Refining a nanobody against a DarT family protein

The target is a DarT ssDNA thymidine ADP-ribosyltransferase family protein from Pseudomonadota, possibly a single domain of it: MLNLIAMLRHPLNAAILSADQSTRGLIVEAAVEKRKIKFVWHFTRLENLDSILLNGLVPRAILEAQSTSAIYNDAYRLDGEKAANCLSIGHPNYKMFFSLRQHNPQQEWVVLACKPSILWLKDCAFCYENAASSNVKAIPLASRKGLGAFEKLFSPADGKPCRTDLKLPDDCPTNPQAEVLVFDIIEPKYILGAVCQSSSRRDELKAKYPNFGFLYHKSLFSARMDYSHWK

The starting nanobody, numbered sequentially along its chain, is: QWQLVESGGGLVQAGGSLRLSCTASGFIFSDLVMGWYRQTAGNEREWVALINTRGVAVYADSVKGRFTISRDNAKNTVYLQMNSLKPEDTAVYYCTARRENDDYDRYGRYWGQGTPVTVSS

Computed backbone of the complex, before any changes:
Amino acid sequence: MLNLIAMLRHPLNAAILSADQSTRGLIVEAAVEKRKIKFVWHFTRLENLDSILLNGLVPRAILEAQSTSAIYNDAYRLDGEKAANCLSIGHPNYKMFFSLRQHNPQQEWVVLACKPSILWLKDCAFCYENAASSNVKAIPLASRKGLGAFEKLFSPADGKPCRTDLKLPDDCPTNPQAEVLVFDIIEPKYILGAVCQSSSRRDELKAKYPNFGFLYHKSLFSARMDYSHWK
Amino acid sequence: QWQLVESGGGLVQAGGSLRLSCTASGFIFSDLVMGWYRQTAGNEREWVALINTRGVAVYADSVKGRFTISRDNAKNTVYLQMNSLKPEDTAVYYCTARRENDDYDRYGRYWGQGTPVTVSS
Repeated sequence: MLNLIAMLRHPLNAAILSADQSTRGLIVEAAVEKRKIKFVWHFTRLENLDSILLNGLVPRAILEAQSTSAIYNDAYRLDGEKAANCLSIGHPNYKMFFSLRQHNPQQEWVVLACKPSILWLKDCAFCYENAASSNVKAIPLASRKGLGAFEKLFSPADGKPCRTDLKLPDDCPTNPQAEVLVFDIIEPKYILGAVCQSSSRRDELKAKYPNFGFLYHKSLFSARMDYSHWK
Repeated sequence: QWQLVESGGGLVQAGGSLRLSCTASGFIFSDLVMGWYRQTAGNEREWVALINTRGVAVYADSVKGRFTISRDNAKNTVYLQMNSLKPEDTAVYYCTARRENDDYDRYGRYWGQGTPVTVSS
């Protein structure tokens, strides 16, 4: 008999997904493709960009644990926001983005463009409205994952016109505050580049990071066109 | 060096059938999620079907019930059986591959060069 321990340590064995994991990923991938989702968005302060392009998007709880590992930071007992990177499908969460920009108007921001494969390759929760809302938090975390939760992003919202009347693109969630929580490091290979607030910043970053894409585009720093329906 | 080679495209009358094949080399085929996309002139590529490493298949609504994706791991080949073809199925059909859980697939999917299918009325 050949060495059983060497066979168990073979890289192929380490790469095998369970049947449930493989099927769940495929079903979410199909749903993403049906929606023609091309990007997943994350807005961040400009000064974070160098670290993100080198190290990826790292959930706050992991960053805090690495900084204070000897103190046993309570961040190991995480709420969903600290344990996860917060991303958006279709359009950034402009209500949150606007609020943050008002608190520090001098702060320059970028909107990261990430690969949609995050949605089926990473551990994601799909929140049909703001992740901190009582309605979302009342749903067990396990029930916020998978196809049902993904599809709820595009369900009609109570008290609002239907998606057709709102003129929402196929790839935009119904509620503008819908979010995706990613309970994982998002490595640099998932990051396509960033959308900048000015053409001069776009050109500067393109020169500095030639392997990443940069655009200047005002729309991702603005509200959705259906803004008047959401307060 | 990897390669994805499509075959089986051609001209077929509406209501007819056609079977596309895609042979993969340079991969561990049993690790791949395989699929078919199609593209009409002036439009973006449209997803048609995916099949995972375990043989579970998913389909776009426009082809469900008419098209069947299957795989033969011994031949490193994925198939698309297209039945009850309609003129709107006219497109260039692309084979695609990716690994399920390997960060080597970080830049997206691998693509074949395409095989044209024309469905005449």

Each effect comes from a model's rating of a predicted interface, so structures and outcomes alike are computed, not measured.

The first candidate makes two swaps in the binder's CDR3, R98H and E100R. Arg98 forms a salt bridge with target Glu29 and rests against target Trp120, while Glu100 contacts target Leu17 and hydrogen bonds to Ser22. The pair is expected to reduce affinity greatly, and no reliable pose emerges. Histidine is shorter than arginine and mostly uncharged, so it probably cannot keep the salt bridge, though the charge reversal at position 100 could cost as much.

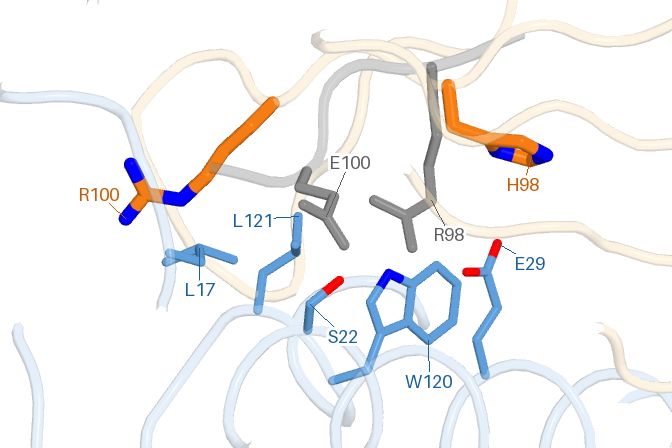
R98H and E100R laid onto the parent's pose near target Leu17, Ser22, Glu29 and Trp120, with old side chains gray, new ones orange and target residues blue. These views use one predicted model apiece and draw its polar contacts as dashes; only those that persist from model to model count as bonds in the text.

Next come L50G in CDR2 and R106F in CDR3. Binder Leu50 packs against target Leu26 and Glu29, whereas Arg106 only grazes target Lys115. This candidate ranks far lower than the parent and cannot be placed with confidence. Glycine would leave a hollow over the target's helix, a plausible cause, but its effect cannot be separated from that of the new phenylalanine.

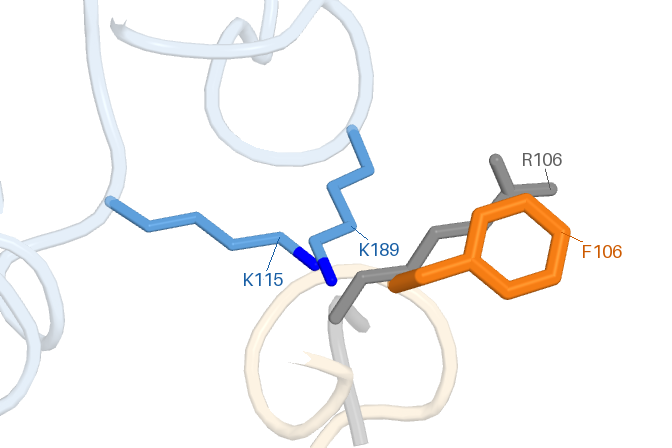
R106F superimposed on the parent's pose, with target Lys115 and Lys189.

L50F and R106T revisit the same binder positions, one lying on target Leu26 and Glu29 and the other just reaching Lys115. The result is a much poorer predicted binder. Phe50 keeps leucine's partners and adds target Ala30, Thr106 has no stable contact, and the nanobody shifts. CDR2 gains contacts with target Ser22, Thr23 and Ile27, but framework Glu44 loses its salt bridge to target Lys38 and framework Trp47 comes off target Glu33 and Lys34. The larger ring may tilt the binder, gaining ground at one end of the helix at the expense of the other.

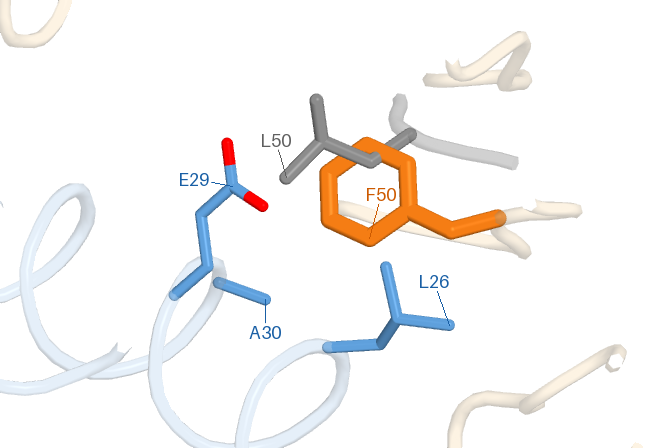
L50F beside target Leu26, Glu29 and Ala30.

Another candidate pairs N101D with D102F in CDR3. Binder Asn101 sits against target Ala15 and hydrogen bonds to its backbone, and Asp102 brushes target Lys189. Together the swaps are predicted to be strongly deleterious, leaving the pose uncertain. Aspartate lacks asparagine's side-chain hydrogen bond donor, and phenylalanine needs much more room than aspartate, so either could be responsible.

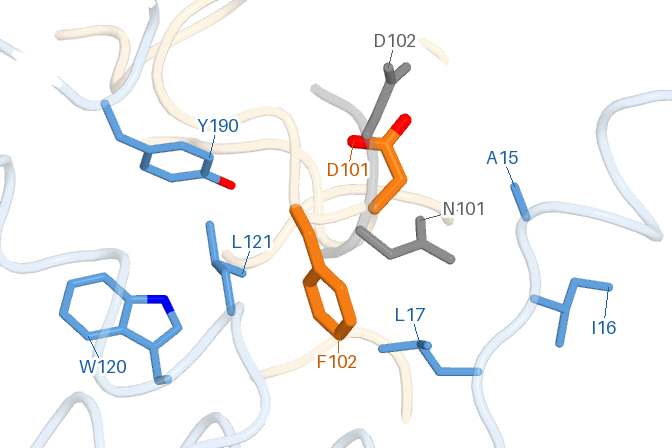
N101D and D102F on the parent's pose, among target Ala15, Leu17, Trp120, Leu121 and Tyr190.

With L50H and N101Y, the binder changes the leucine covering target Leu26 and Glu29 and the asparagine bonded to target Ala15. This is expected to hurt badly. There is no dependable structure to inspect, but a polar imidazole seems a poor replacement for leucine against a hydrophobic surface. The bulk of tyrosine may add to the problem.

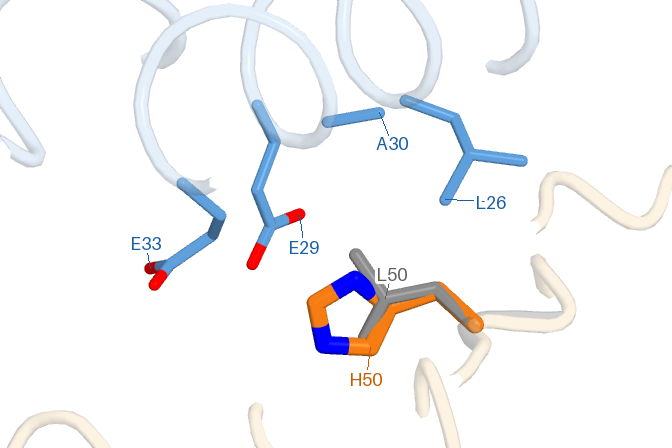
L50H overlaid on the parent's pose, with target Leu26, Glu29, Ala30 and Glu33.

R106Y and Y107I alter neighbors in CDR3. Binder Arg106 has only its glancing contact with target Lys115, and Tyr107 has no consistent partner on the target. The candidate ranks far lower, with no trustworthy pose. The contacts do not explain so large a drop, although these residues may help hold the loop in shape.

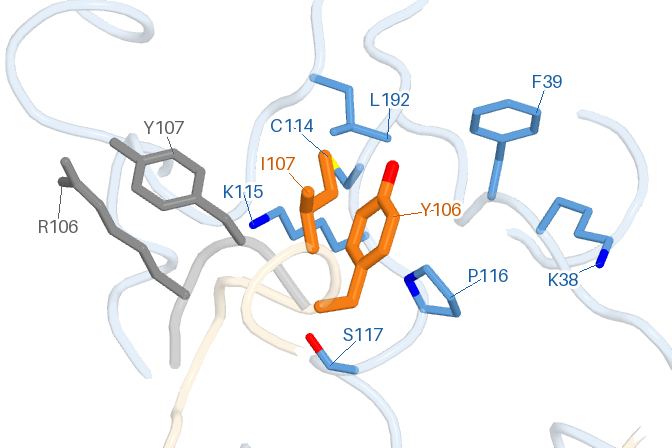
R106Y and Y107I placed on the parent's pose near target Lys38, Phe39, Lys115 and Pro116.

The next swaps are R54N in CDR2 and G108A in CDR3. Binder Arg54 hydrogen bonds to the backbone of target Leu17 and lies across Ser18 and Ala19, while binder Gly108 makes no lasting contact. Predicted affinity is sharply reduced, and the binding arrangement is unresolved. Asparagine may be too short to cover that patch, or alanine may restrict a backbone shape that glycine allows.

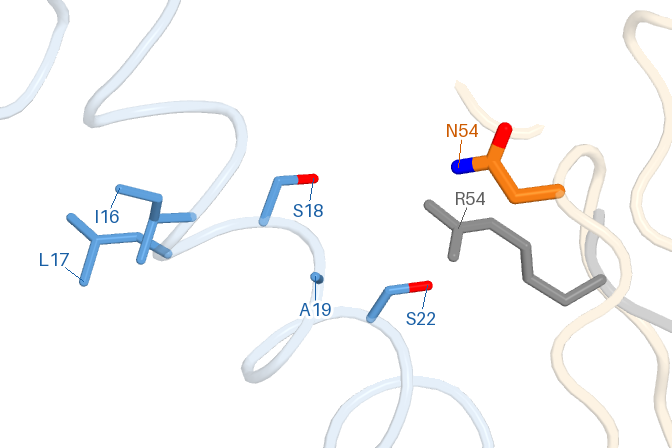
R54N with target Leu17, Ser18, Ala19 and Ser22.

R54F and D102T replace that same arginine over target Leu17, Ser18 and Ala19, along with the CDR3 aspartate near target Lys189. This combination is expected to enhance affinity, and it becomes the parent. Phe54 packs against target Ser18, Ala19 and Ser22, Thr102 lightly touches target Leu121 and Lys189, and binder Asn52 gains a hydrogen bond to target Thr23. A flat ring plausibly covers these small residues well enough to offset arginine's lost hydrogen bond, but neither swap is tested alone.

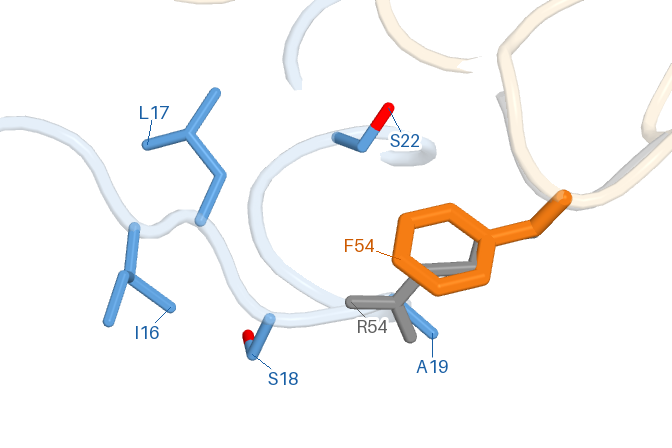
R54F with target Leu17, Ser18, Ala19 and Ser22.

On this new parent, V56A and R106A shorten two side chains. Val56 in CDR2 skims target Thr23 and Leu26, and binder Arg106 skims target Lys115. The candidate is a poorer predicted binder. Ala56 settles against target Thr23, Ala106 still just reaches Lys115, and binder Val58 picks up target Ile27. These contacts do not account for the decline, which might reflect less hydrophobic bulk near target Leu26 or the missing arginine.

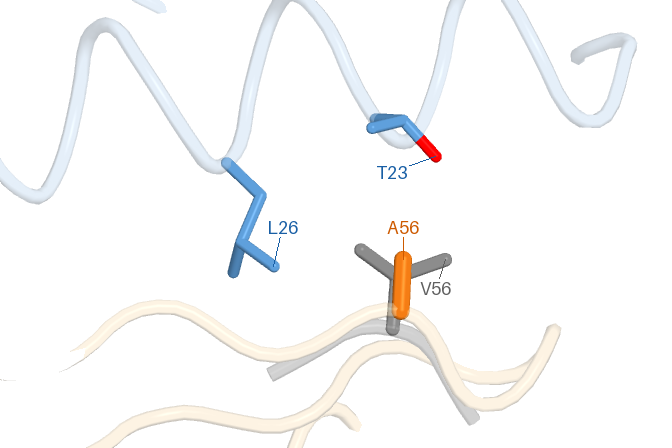
V56A next to target Thr23 and Leu26.

V58F arrives together with Y104I. Val58 in CDR2 rests on target Leu26 and Ala30, and Tyr104 in CDR3 leans on target Pro11. These swaps are expected to hurt a great deal, and the model finds no convincing placement. Phenylalanine may be too large for the space valine fills against the helix, though a contribution from isoleucine cannot be excluded.

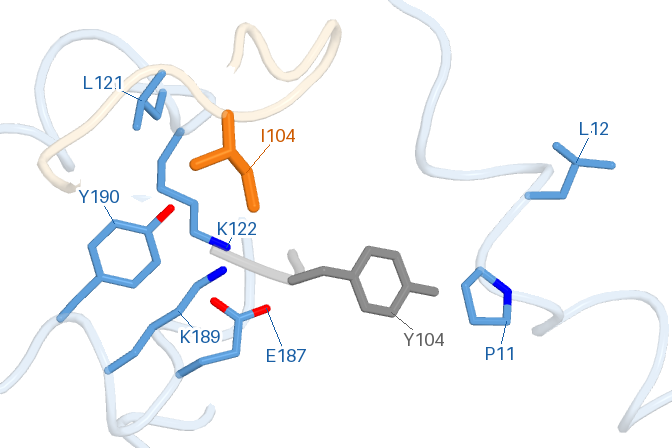
Y104I laid onto the parent's pose, with target Pro11, Leu12, Lys189 and Tyr190.

Both L50D and N52L fall in CDR2. Binder Leu50 covers target Leu26 and Glu29, while Asn52 hydrogen bonds to target Ser22 and Thr23 and also touches Leu26. The pair ranks far below the parent and yields no clear pose. Each swap looks mismatched: aspartate brings a negative charge toward target Glu29, and leucine's side chain cannot bond to the two hydroxyls. Every candidate that replaces Leu50 fares much worse in the predictions, although always with a second swap present.

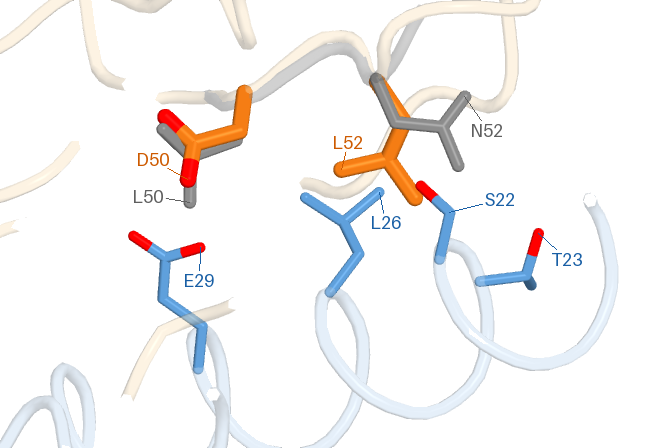
L50D and N52L on the parent's pose, facing target Ser22, Thr23, Leu26 and Glu29.

V58L and N101Q each add one carbon. In the parent, binder Val58 contacts target Leu26 and Ala30, and Asn101 now only grazes target Ala14 and Ala15. The change is predicted to be deleterious. Leu58 keeps target Leu26 but trades Ala30 for Ile27, while Gln101 hydrogen bonds to the backbone of target Ala15 and packs against Leu17. Leucine may fit the helix less snugly than valine. Whatever the cause, an added hydrogen bond does not guarantee a better prediction.

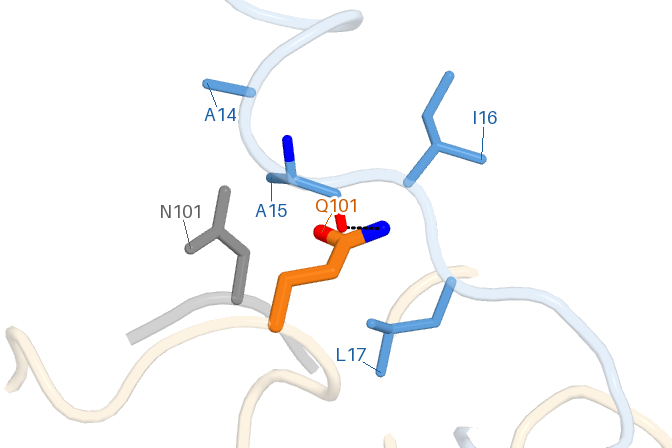
N101Q alongside target Ala14, Ala15, Ile16 and Leu17.

T53S in CDR2 is then combined with Y104R in CDR3. Binder Thr53 makes faint contact with target Ser22, and Tyr104 lies against target Pro11. This candidate ranks higher, so both swaps are carried forward into the parent. Neither new residue holds a steady contact, and binder Glu100 stops packing against target Leu17, so the contacts leave the gain unexplained. One possibility is that arginine offsets the negative charge of binder Asp103 and Asp105 near an acidic part of the target.

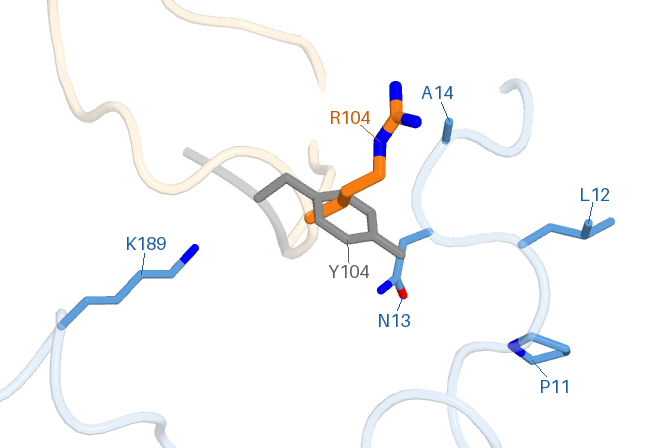
Y104R with target Pro11, Leu12, Asn13, Ala14 and Lys189.

N52T and V56L return to CDR2, where Asn52 bonds to target Ser22 and Thr23, and Val56 now packs against target Thr23 and Leu26. A large reduction in affinity is expected, and no firm pose is found. Threonine probably cannot reproduce the reach and paired hydrogen bonds of the amide, and leucine may crowd the same stretch of helix.

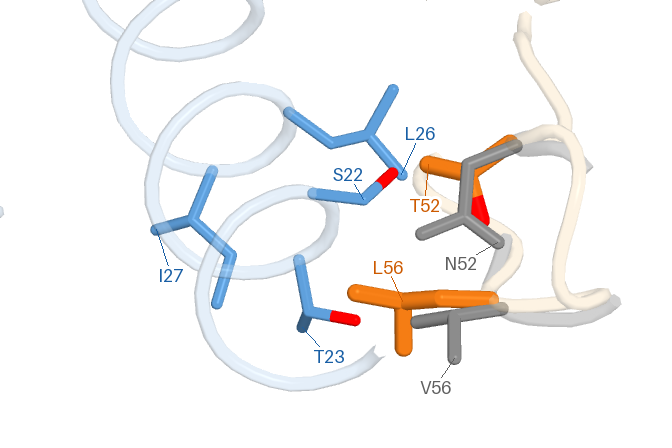
N52T and V56L superimposed on the parent's pose, with target Ser22, Thr23, Leu26 and Ile27.

Another pairing is V33Y in CDR1 with F54G in CDR2. Binder Val33 just reaches target Leu26, and Phe54 covers target Ser18, Ala19 and Ser22. This gives a far poorer predicted binder whose position is uncertain. Glycine removes all of the ring's packing, which fits the idea that position 54 needs a sizable side chain, but tyrosine could also jam against target Leu26.

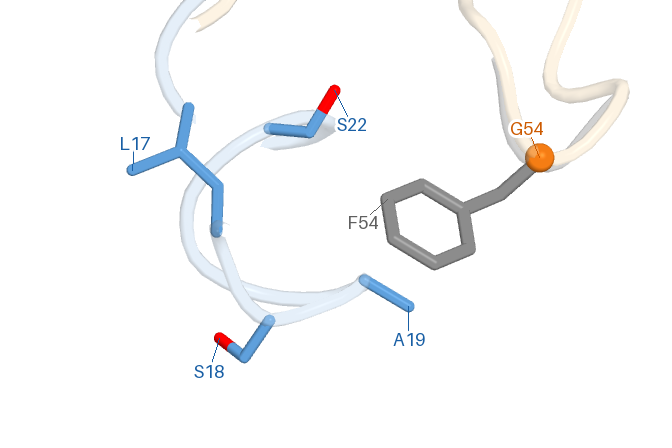
F54G overlaid on the parent's pose near target Leu17, Ser18, Ala19 and Ser22.

R98Y and N101Y put two tyrosines into CDR3. Binder Arg98 holds its salt bridge with target Glu29, and Asn101 brushes target Asn13 and Leu17. The swaps are predicted to be highly deleterious. Tyr98 packs against target Glu29 and hydrogen bonds to it, Tyr101 meets target Ile16, and the pose moves. Binder Glu100 and Thr102 gain backbone hydrogen bonds to target Leu17 and Ala15, respectively. A neutral hydrogen bond may be a weak substitute for the charge pair, although Tyr101 could also be displacing the loop.

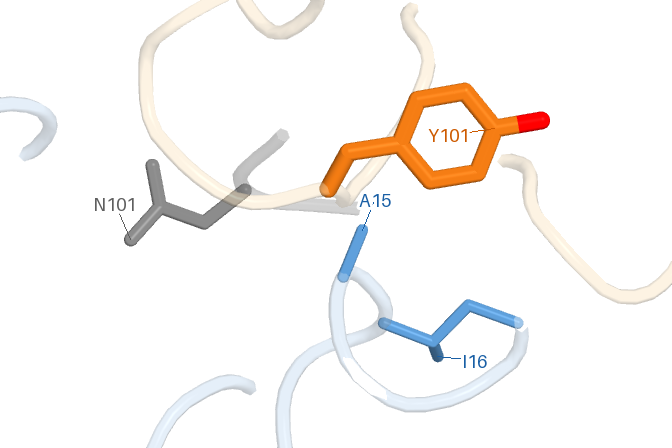
N101Y near target Ala15 and Ile16, with the parent laid onto the candidate's pose.

The best design overall carries T53S, R54F, D102T and Y104R, ranks higher than the start and has a confidently predicted interface: QWQLVESGGGLVQAGGSLRLSCTASGFIFSDLVMGWYRQTAGNEREWVALINSFGVAVYADSVKGRFTISRDNAKNTVYLQMNSLKPEDTAVYYCTARRENTDRDRYGRYWGQGTPVTVSS

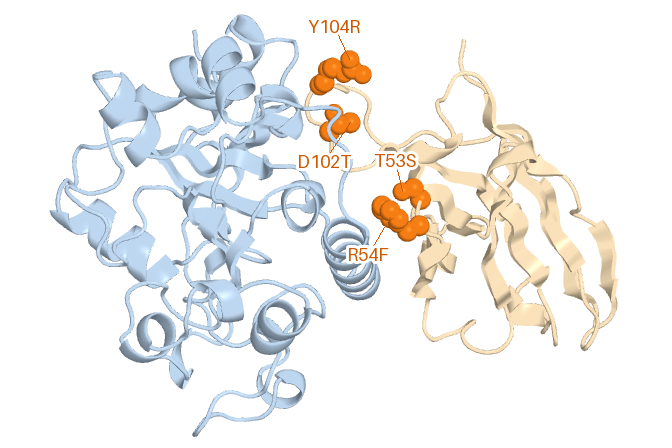
The whole final complex, with the target pale blue, the binder pale orange and side chains that differ from the start as orange spheres.

The predictions favor a binder that fits closely along the target helix running from about Ala19 to Lys34. Since all swaps come in pairs, the preferences at single positions are inferences. Target Leu26 is the hydrophobic center, and it appears best served by modest aliphatic side chains at binder Leu50, Val56 and Val58. Beside them, the favored design has an amide at Asn52 for the hydroxyls of target Ser22 and Thr23, and a broad ring at Phe54 over target Ser18 and Ala19.

Around that center, the predictions favor complementary charges: binder Arg98 and Arg109 with target Glu29, binder Asp61 with target Lys34, and binder Glu44 with target Lys38. Framework Tyr37 and Trp47, which are never varied, hold target Glu33. In CDR3, Glu100 bonds to target Ser22, and Asp103 and Asp105 make backbone hydrogen bonds to target Lys189. Binder Asp103 also bonds to target Tyr190, though it sits close to the like charges of target Asp184 and Glu187.

The predictions leave room for change at binder positions 53, 54, 102 and 104. They argue against resizing the side chains around target Leu26, making position 50 polar, shrinking position 54, or giving up Asn52 or Arg98. They also suggest caution at binder Asn101 and Arg106, where contacts are slight but every candidate carrying a swap ranks lower.